Student: What surface does this nanobody cover on its target, holo-[acyl-carrier-protein] synthase from unclassified Enterobacteriaceae?

Target: MKIIGIGIDIVEIKRIKKIFYKFKNRFAHKILSINEWNYYIKNNNKHNIYYLAKRFAIKESAVKALHTGFTNGIFFNQFELYSNKNGKPKLKFFNQALNIVNKMQYKNIHISLSDEKKYVCAIVIIEG

Starting nanobody: EVQLVESGGGLVQAGGSLRLSCVASGITIKNNQLAWYRQPPGNERDWVATIEGGRTAYADSVKGRFTVSRDNAKNTLYLQMNSLEPEDTATYYCWDNRKDIWGQGTLVTVSS

Computed backbone of the complex, before any changes:
């Protein structure tokens, strides 16, 4: 067993608030997958900055673990944070992000998130 | 230069149908998340529908009546609007997620 990718990111909630203030729902639509967007917009159009901050942080961590960043056709909306039936957080990949992660021939992807009042921390570990 | 150009708007009676088109130039739409928004007179832009790959999502107010689709060969996004209601009166805009750009809009007026 070996680790073939690691990504970590720390996001200040205040930073997400500032971006959201300037761009409102367009920011959310930009960074969310279609399923995340559907959930986000239907929850009374009021916005949970933590929801956005968590998704921003985990997707930054993911592209670091992939060794790509948001380059070569990889965008935020190609990643989706969800919980499986046991409540465990999981990450789905779509389009170019899916192509890249499949080429790595990974065996498992592990993620974790933690948040406090001011910060969100996210980690993605790709096991090969 | 990247541009989105909407067309197909017009005056239609309640219960009628229209098909809007959004032709993209300077980008290839097949790899993008694309959306329709609308701006009713005197109001802000409201999300209508989104398409990405084979997945679609719709605002509750249009679900079942509107269908978003695309033709990658023509680099064109479509919005099929059926069972139109006066409340659907708005300027309709297409939006490209990757470039964060809008078209100029096409006006749809639904009369009672």
């Amino acid at each position: 067993m070996k680790i073939i990718g690691i990504g970590i990111d720390i996001v200040e909630i205040k930073r997400i608030k500032k971006i959201f203030y300037k761009f409102k729902n367009r920011f959310a639509h930009k960074i969310l997958s279609i399923n995340e967007w559907n959930y986000y917009i239907k929850n009374n159009n009021k916005h949970n900055i933590y929801y956005l901050a968590k998704r921003f942080a985990i997707k930054e961590s993911a592209v670091k673990a992939l060794h790509t960043g948001f380059t070569n056709g990889i965008f935020f909306n190609q990643f989706e944070l969800y919980s499986n039936k046991n409540g465990k957080p999981k990450l789905k990949f779509f389009n170019q992000a899916l192509n890249i992660v499949n080429k790595m021939q990974y065996k498992n992807i592990h993620i974790s998130l933690s948040d406090e009042k001011k910060y969100v921390c996210a980690i993605v570990i790709i096991e090969g | 230069e990247v541009q989105l150009v909407e067309s197909g708007g017009g005056l239609v009676q309640a219960g009628g149908s229209l098909r809007l088109s959004c032709v993209a130039s300077g980008i290839t739409i097949k790899n993008n998340q694309l959306a329709w928004y609308r701006q009713p007179p005197g109001n802000e832009r409201d999300w209508v529908a989104t398409i990405e790959g084979g997945r679609t999502a719709y605002a509750d107010s249009v679900k079942g009546r509107f269908t978003v689709s695309r033709d990658n060969a023509k680099n064109t996004l479509y919005l099929q609007m059926n069972s139109l209601e006066p409340e659907d009166t708005a300027t309709y805009y297409c939006w490209d997620n990757r470039k964060d750009i809008w078209g100029q809009g096409t006006l749809v007026t639904v009369s009672s």

Tutor: A mostly helical patch around target His29 and Ile34, with positive charges at Arg26, Lys30 and Lys42, and loops carrying Phe75 and Asn95. Numbering is sequential along each chain, not an antibody scheme. All structures and outcomes here are computed rather than measured. Each variant is compared with the baseline, the best design so far.

Student: Does R55K with R98N improve binding, or is it a liability?

Tutor: It improves predicted binding and becomes the baseline. In CDR2, Lys55 still rests on target Ile34 but gives up arginine's contact with Phe94 and salt bridge to Glu80. In CDR3, Asn98 stays against target Phe75 and trades a backbone hydrogen bond to Lys30 for a bond to Asn77, which binder Asn97 releases. This comparison cannot credit either substitution alone.

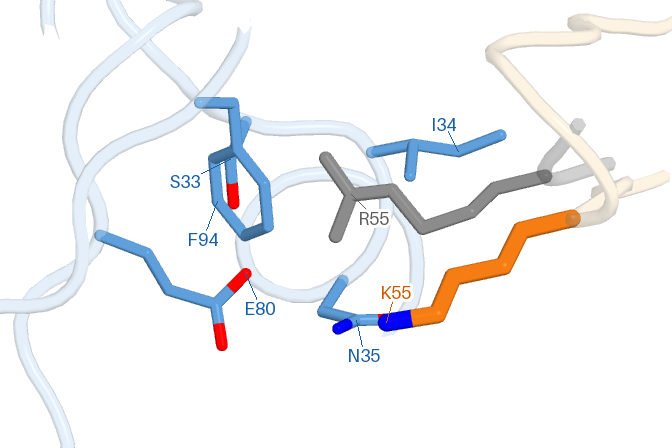
R55K near target Ile34, Glu80 and Phe94, with the old side chain gray, the new one orange and target residues blue. Throughout, dashed lines are the polar contacts of just the one model drawn; some don't hold up in repeat predictions, and the text doesn't count them.

Student: How would you describe the impact of Q33S, Y58W and W95Y?

Tutor: Strongly negative, by prediction. In the baseline, CDR1's Gln33 hydrogen-bonds to target His29, CDR3's Trp95 lies against His29 and Lys30, and CDR2's Tyr58 grazes Lys42. The variant has no reliable placement, so its contacts are unknown, though serine may be too short to replace glutamine.

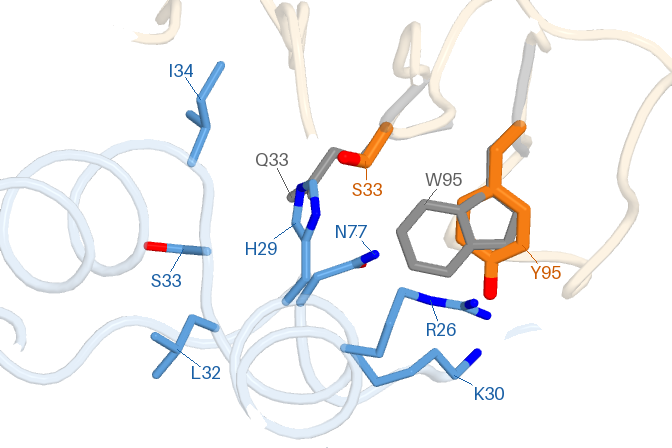
Q33S and W95Y laid onto the baseline pose, near target His29 and Lys30.

Student: Say what T50P, N98G and D100I do to the interaction.

Tutor: They loosen the modelled interaction greatly, leaving no dependable pose. They remove binder Thr50's hydroxyl, Asn98's amide and Asp100's charge, at positions that bond to target His29, Asn77 and Arg26 respectively. Proline might also distort the CDR2 strand.

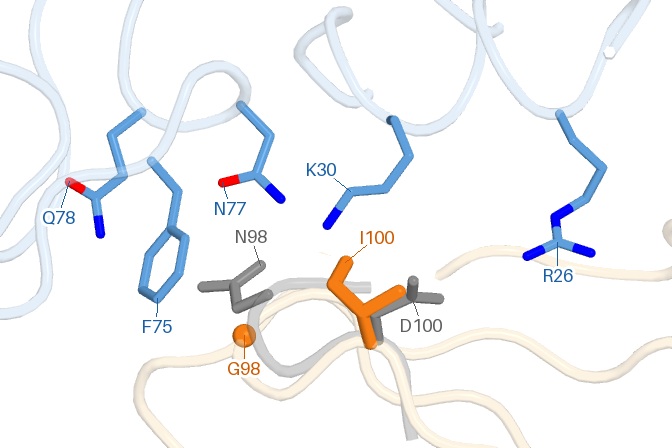
D100I and N98G laid onto the baseline pose, near target Arg26, Phe75 and Asn77.

Student: Are N97G and D100T expected to increase affinity?

Tutor: No; a large decrease is expected. Binder Asn97 hydrogen-bonds with target His29 and Lys30, while Asp100 pairs with target Arg26. The new arrangement is uncertain, but glycine may make CDR3 too flexible, and threonine cannot form a salt bridge.

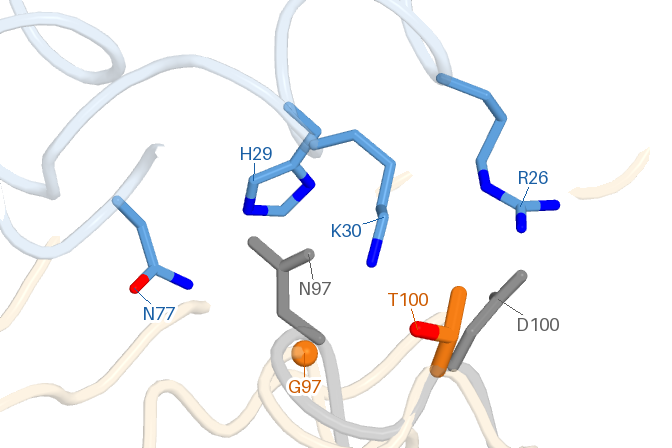
N97G and D100T laid onto the baseline pose, near target Arg26, His29 and Lys30.

Student: What do Y58F and N97D do to affinity?

Tutor: They sharply reduce predicted affinity, and no clear pose emerges. Binder Tyr58, at the edge of target Lys42, loses its hydroxyl. Binder Asn97 bonds to the backbone of target His29, and aspartate cannot donate a hydrogen bond as that amide can. Either change could be responsible.

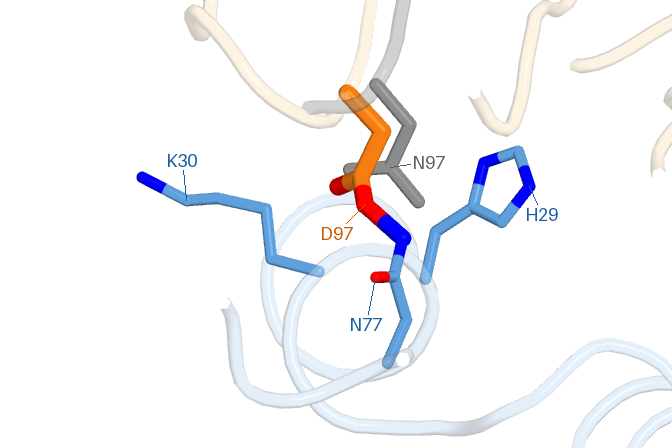
N97D near target His29, Lys30 and Asn77.

Student: Tell me whether E52N leaves binding better or worse than the baseline.

Tutor: Better, in the prediction, so it is carried forward. Like glutamate, Asn52 in CDR2 touches target Ile34 and hydrogen-bonds to Asn95. Nearby, binder Gln33 gives up its bond to target His29 to settle against Ile34 and bond to its backbone. The shorter, neutral side chain may allow that closer fit.

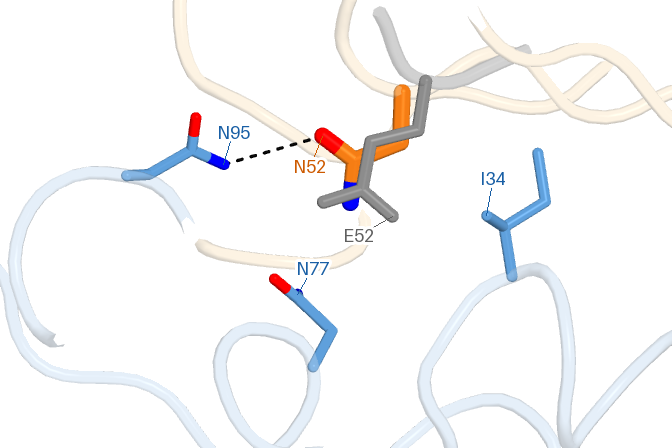
E52N near target Ile34, Asn77 and Asn95.

Student: Do A35N, T50L and K55S improve binding, or are they a liability?

Tutor: They're a severe predicted liability, with no trustworthy pose. Binder Ala35 brushes target His29, Thr50 hydrogen-bonds to it, and both Thr50 and Lys55 lean on target Ile34. Asparagine and leucine could crowd the histidine, while serine offers the isoleucine little surface.

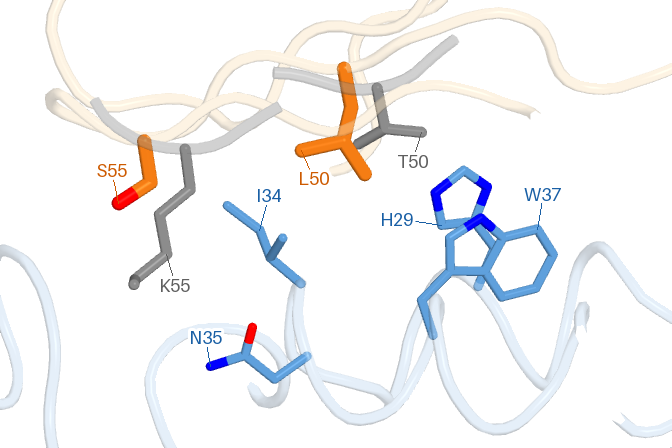
T50L and K55S near target His29, Ile34 and Trp37.

Student: How would you describe the impact of T50A with W95H?

Tutor: Very negative, the prediction suggests. Binder Thr50 and Trp95 both contact target His29. Alanine lacks threonine's hydrogen-bonding hydroxyl, and histidine is more polar than tryptophan. Either might matter, but the variant cannot be placed reliably.

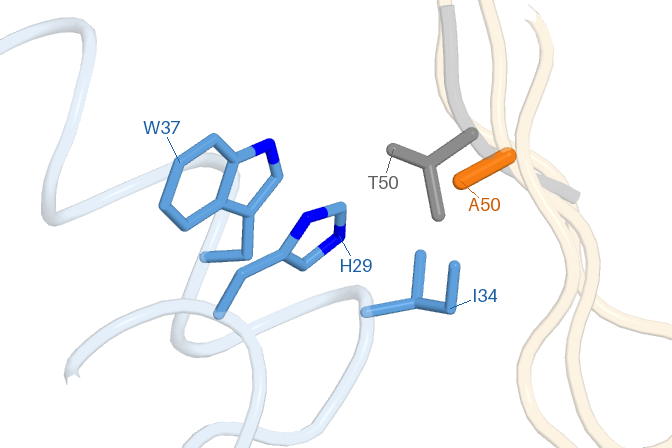
T50A near target His29, Ile34 and Trp37.

Student: Say what Y58W, N98I and D100E do to the interaction.

Tutor: They loosen it greatly in the model, and the pose is unresolved. In the baseline, binder Tyr58 has a backbone hydrogen bond to target Lys42, Asn98 bonds to target Asn77, and Asp100 now rests on target Lys30. Isoleucine cannot replace the amide's bond, and the other two add bulk that may not fit.

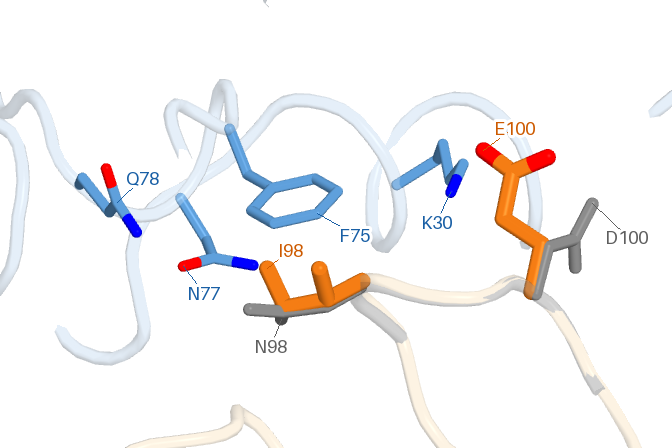
N98I and D100E laid onto the baseline pose, near target Lys30, Phe75 and Asn77.

Student: Is N98D expected to increase affinity?

Tutor: No; a decrease is expected. Binder Asp98 keeps both the packing against target Phe75 and the hydrogen bond to Asn77, so the contacts don't explain it. Perhaps a charged group pays more for shedding water beside an aromatic ring than a neutral amide does.

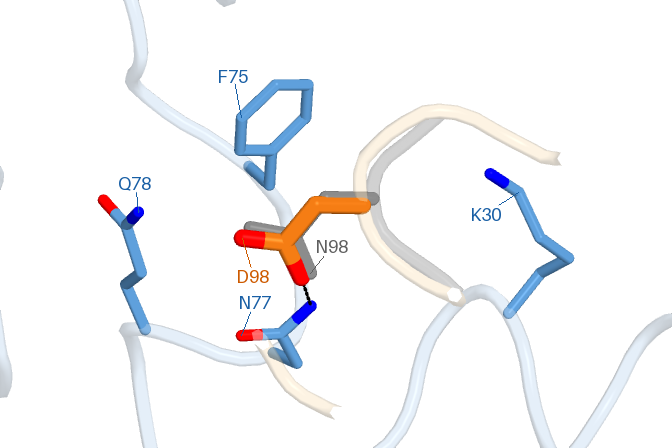
N98D near target Lys30, Phe75 and Asn77.

Student: What do A35L, T56I and N98V do to affinity?

Tutor: They reduce computed affinity steeply, leaving the new contacts unknown. Binder Ala35 and Thr56 only skim target His29 and Ile34 respectively, but light contact need not mean room for more bulk. Valine also lacks the amide that binder Asn98 offers target Asn77.

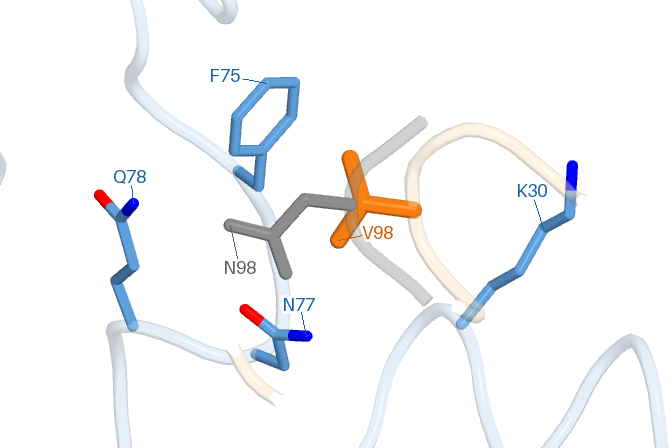
N98V near target Phe75, Asn77 and Gln78.

Student: Tell me whether N52I leaves binding better or worse.

Tutor: Far worse, as predicted binding goes. Binder Ile52 still meets target Ile34 but loses the hydrogen bond to Asn95. Binder Asn31 also loses its backbone bond to target Asn95, and Gln33 its bonds to the target backbone at Leu32 and Ile34. A polar group at position 52, which glutamate also supplies, seems to support the surrounding network.

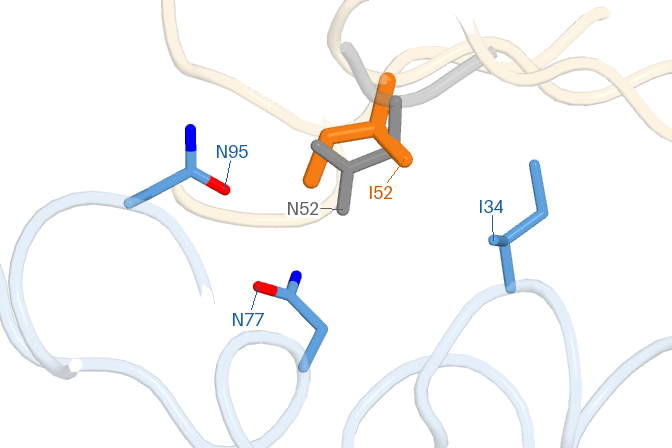
N52I near target Ile34, Asn77 and Asn95.

Student: Does Y58L with W95Q improve binding, or is it a liability?

Tutor: It's a major predicted liability. Binder Leu58 loses the link to target Lys42, and Gln95 only grazes His29, where tryptophan covers His29 and Lys30. Binder Asn97 loses its hydrogen bonds to both. New contacts, including binder Lys99 against target Phe75, apparently don't compensate. Glutamine may be too polar here, though its effect isn't isolated.

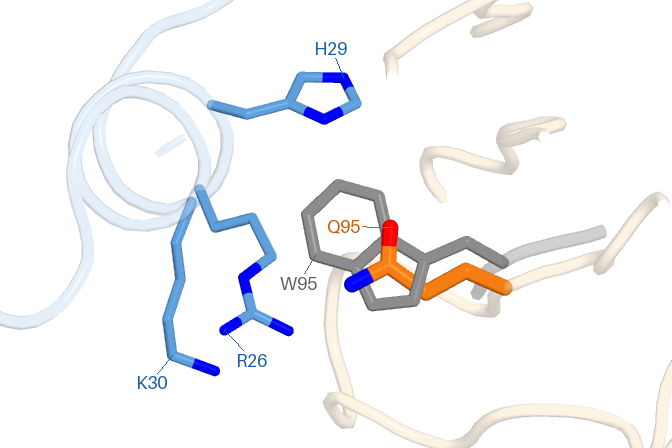
W95Q near target Arg26, His29 and Lys30.

Student: How would you describe the impact of Q33E with N98L?

Tutor: Heavily negative in the model, with no settled pose. Binder Gln33 bonds to the target backbone at Leu32 and Ile34, while Asn98 meets target Phe75 and Asn77. Both amides can donate hydrogen bonds, whereas the glutamate and leucine side chains cannot, which may explain the loss.

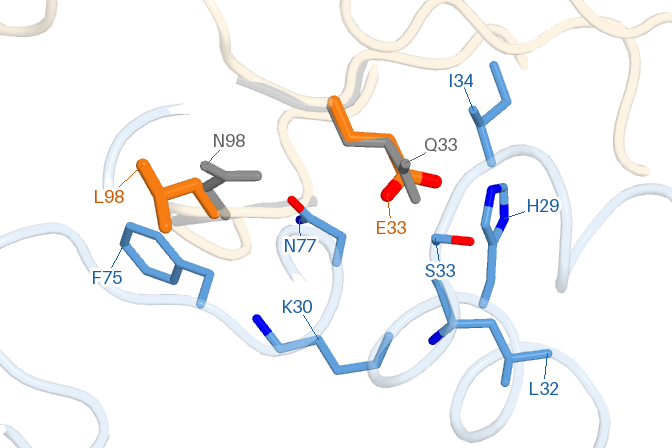
Q33E and N98L laid onto the baseline pose, near target Leu32, Ile34, Phe75 and Asn77.

Student: Say what I51L, Y58F and D100E do to the interaction.

Tutor: They're predicted to loosen it greatly. Binder Ile51 hardly reaches target Ile34, Tyr58 makes a backbone bond to target Lys42, and Asp100 touches target Lys30. These contacts don't explain why such conservative changes cost so much, and there is no reliable new pose to inspect.

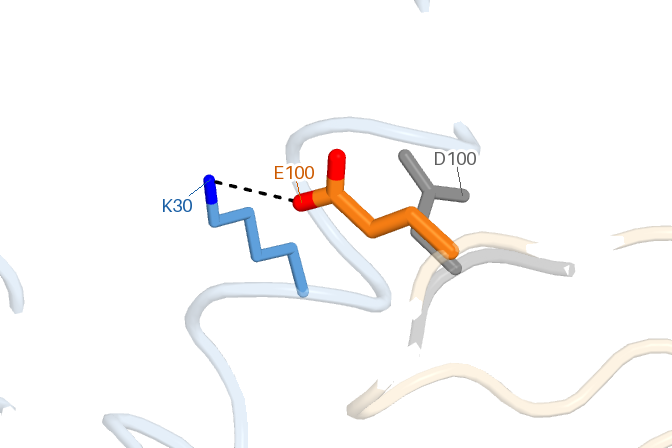
D100E beside target Lys30.

Student: Are T50S, I51F and D100E expected to increase affinity?

Tutor: No; a large drop is expected, and the placement is uncertain. Serine keeps binder Thr50's hydroxyl but offers less packing surface to target His29 and Ile34. Phenylalanine at the scarcely contacting position 51 could shift CDR2, and glutamate lengthens the side chain beside target Lys30. Their effects can't be separated.

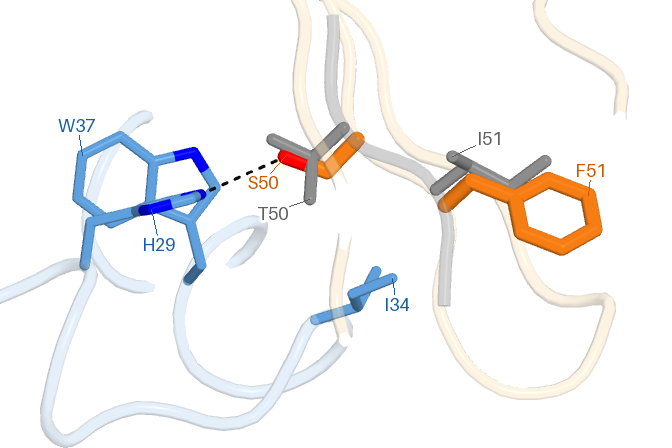
T50S and I51F near target His29, Ile34 and Trp37.

Student: What do Y58E, N97W and N98G do to affinity?

Tutor: They cut predicted affinity drastically, with no credible pose. Binder Asn97 and Asn98 tie CDR3 to target His29, Lys30 and Asn77, and a bulky ring followed by glycine probably disrupts that. Any attraction between binder Glu58 and target Lys42, the tyrosine's partner, appears insufficient.

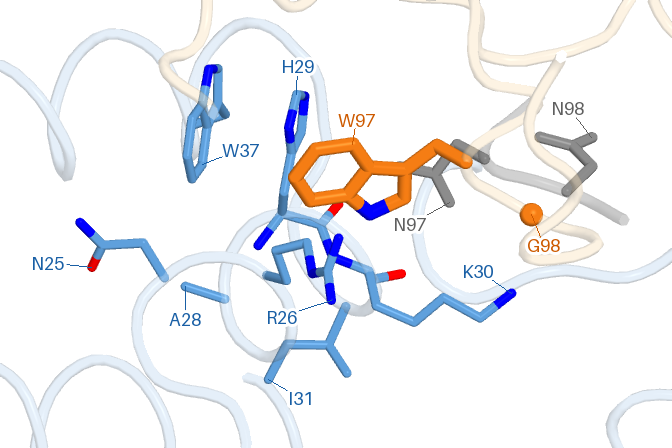
N97W and N98G laid onto the baseline pose, near target Arg26, His29 and Lys30.

Student: Tell me whether K55R leaves binding better or worse.

Tutor: Neither; predicted binding looks about equal, so Lys55 stays. Arginine keeps the contact with target Ile34 and regains Phe94 and the Glu80 salt bridge, while binder Asn52 slips off Ile34. An exposed salt bridge often adds little. This also hints that R98N drives the earlier paired gain, although the baseline has since changed.

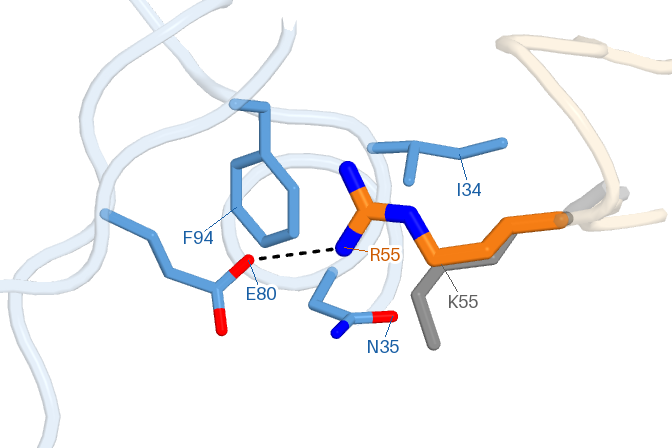
K55R near target Ile34, Glu80 and Phe94.

Student: Do N31G, A57V and W95L improve binding, or are they a liability?

Tutor: They improve predicted binding, and all are kept. In CDR2, Val57 brings more nonpolar surface to alanine's partners, target Ile34 and Asn38. CDR1's Gly31 loses the backbone bond to target Asn95, and binder Leu95 leaves target His29 and Lys30, only brushing Arg26.

Binder Asn97 now bonds to target Arg26 and rests on His29, giving up its bond to Lys30. Binder Lys99 reaches target Phe75, while Gln33 loses its bond to target Leu32 and its packing on Ile34. A smaller, still hydrophobic residue at 95 may let CDR3 resettle, but no single substitution can take the credit.

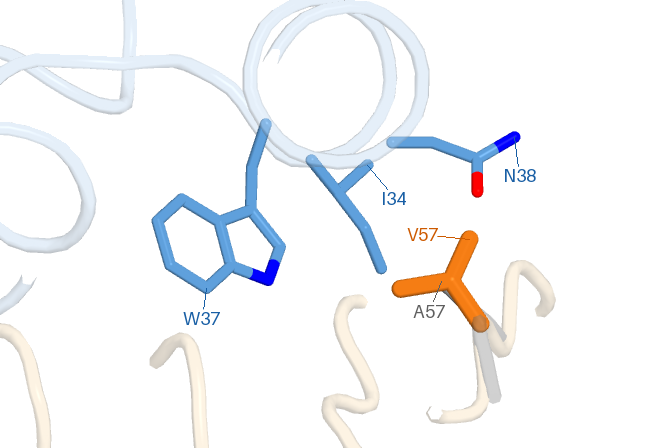
A57V near target Ile34, Trp37 and Asn38.

Student: Which design is best overall?

Tutor: That one, carrying N31G, E52N, R55K, A57V, W95L and R98N. It is predicted to bind far better than the start, with a confidently modelled interface.

Its sequence: EVQLVESGGGLVQAGGSLRLSCVASGITIKGNQLAWYRQPPGNERDWVATINGGKTVYADSVKGRFTVSRDNAKNTLYLQMNSLEPEDTATYYCLDNNKDIWGQGTLVTVSS

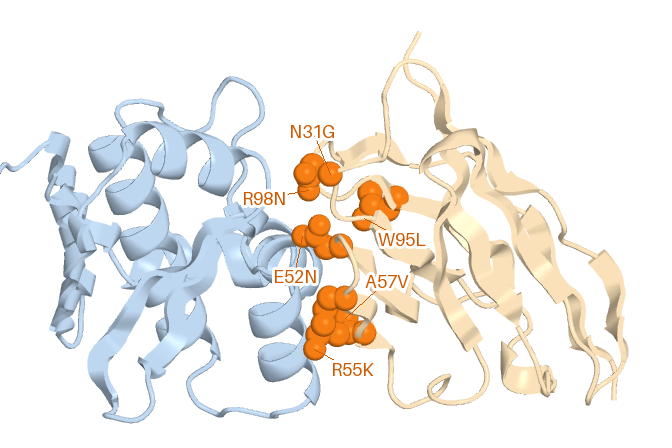
The final complex, with the target pale blue, the binder pale orange and side chains that differ from the start as orange spheres.

Student: What does this target want from a binder?

Tutor: The predictions favor neutral amides at binder positions 52 and 98, bonding to target Asn95 and Asn77 while lying against Ile34 and Phe75. Single substitutions support both: asparagine beats glutamate and isoleucine at 52, and aspartate at 98.

Combined substitutions suggest, less firmly, keeping binder Gln33 for the backbone of target Ile34, Thr50 for target His29, Asn97 for target His29 and Arg26, and Asp100 for a salt bridge to that arginine. Lysine or arginine serves at binder position 55, and the best design has nonpolar valine and leucine at 57 and 95. Framework Tyr37 meets target His29, and framework Trp47 covers target Trp37 and Ile41, though neither is varied.

The predictions discourage trading the hydrogen-bonding amides for acidic or hydrophobic side chains. Every variant altering binder Thr50, Tyr58 or Asp100, or making position 95 more polar, also fares far worse, though always alongside other changes.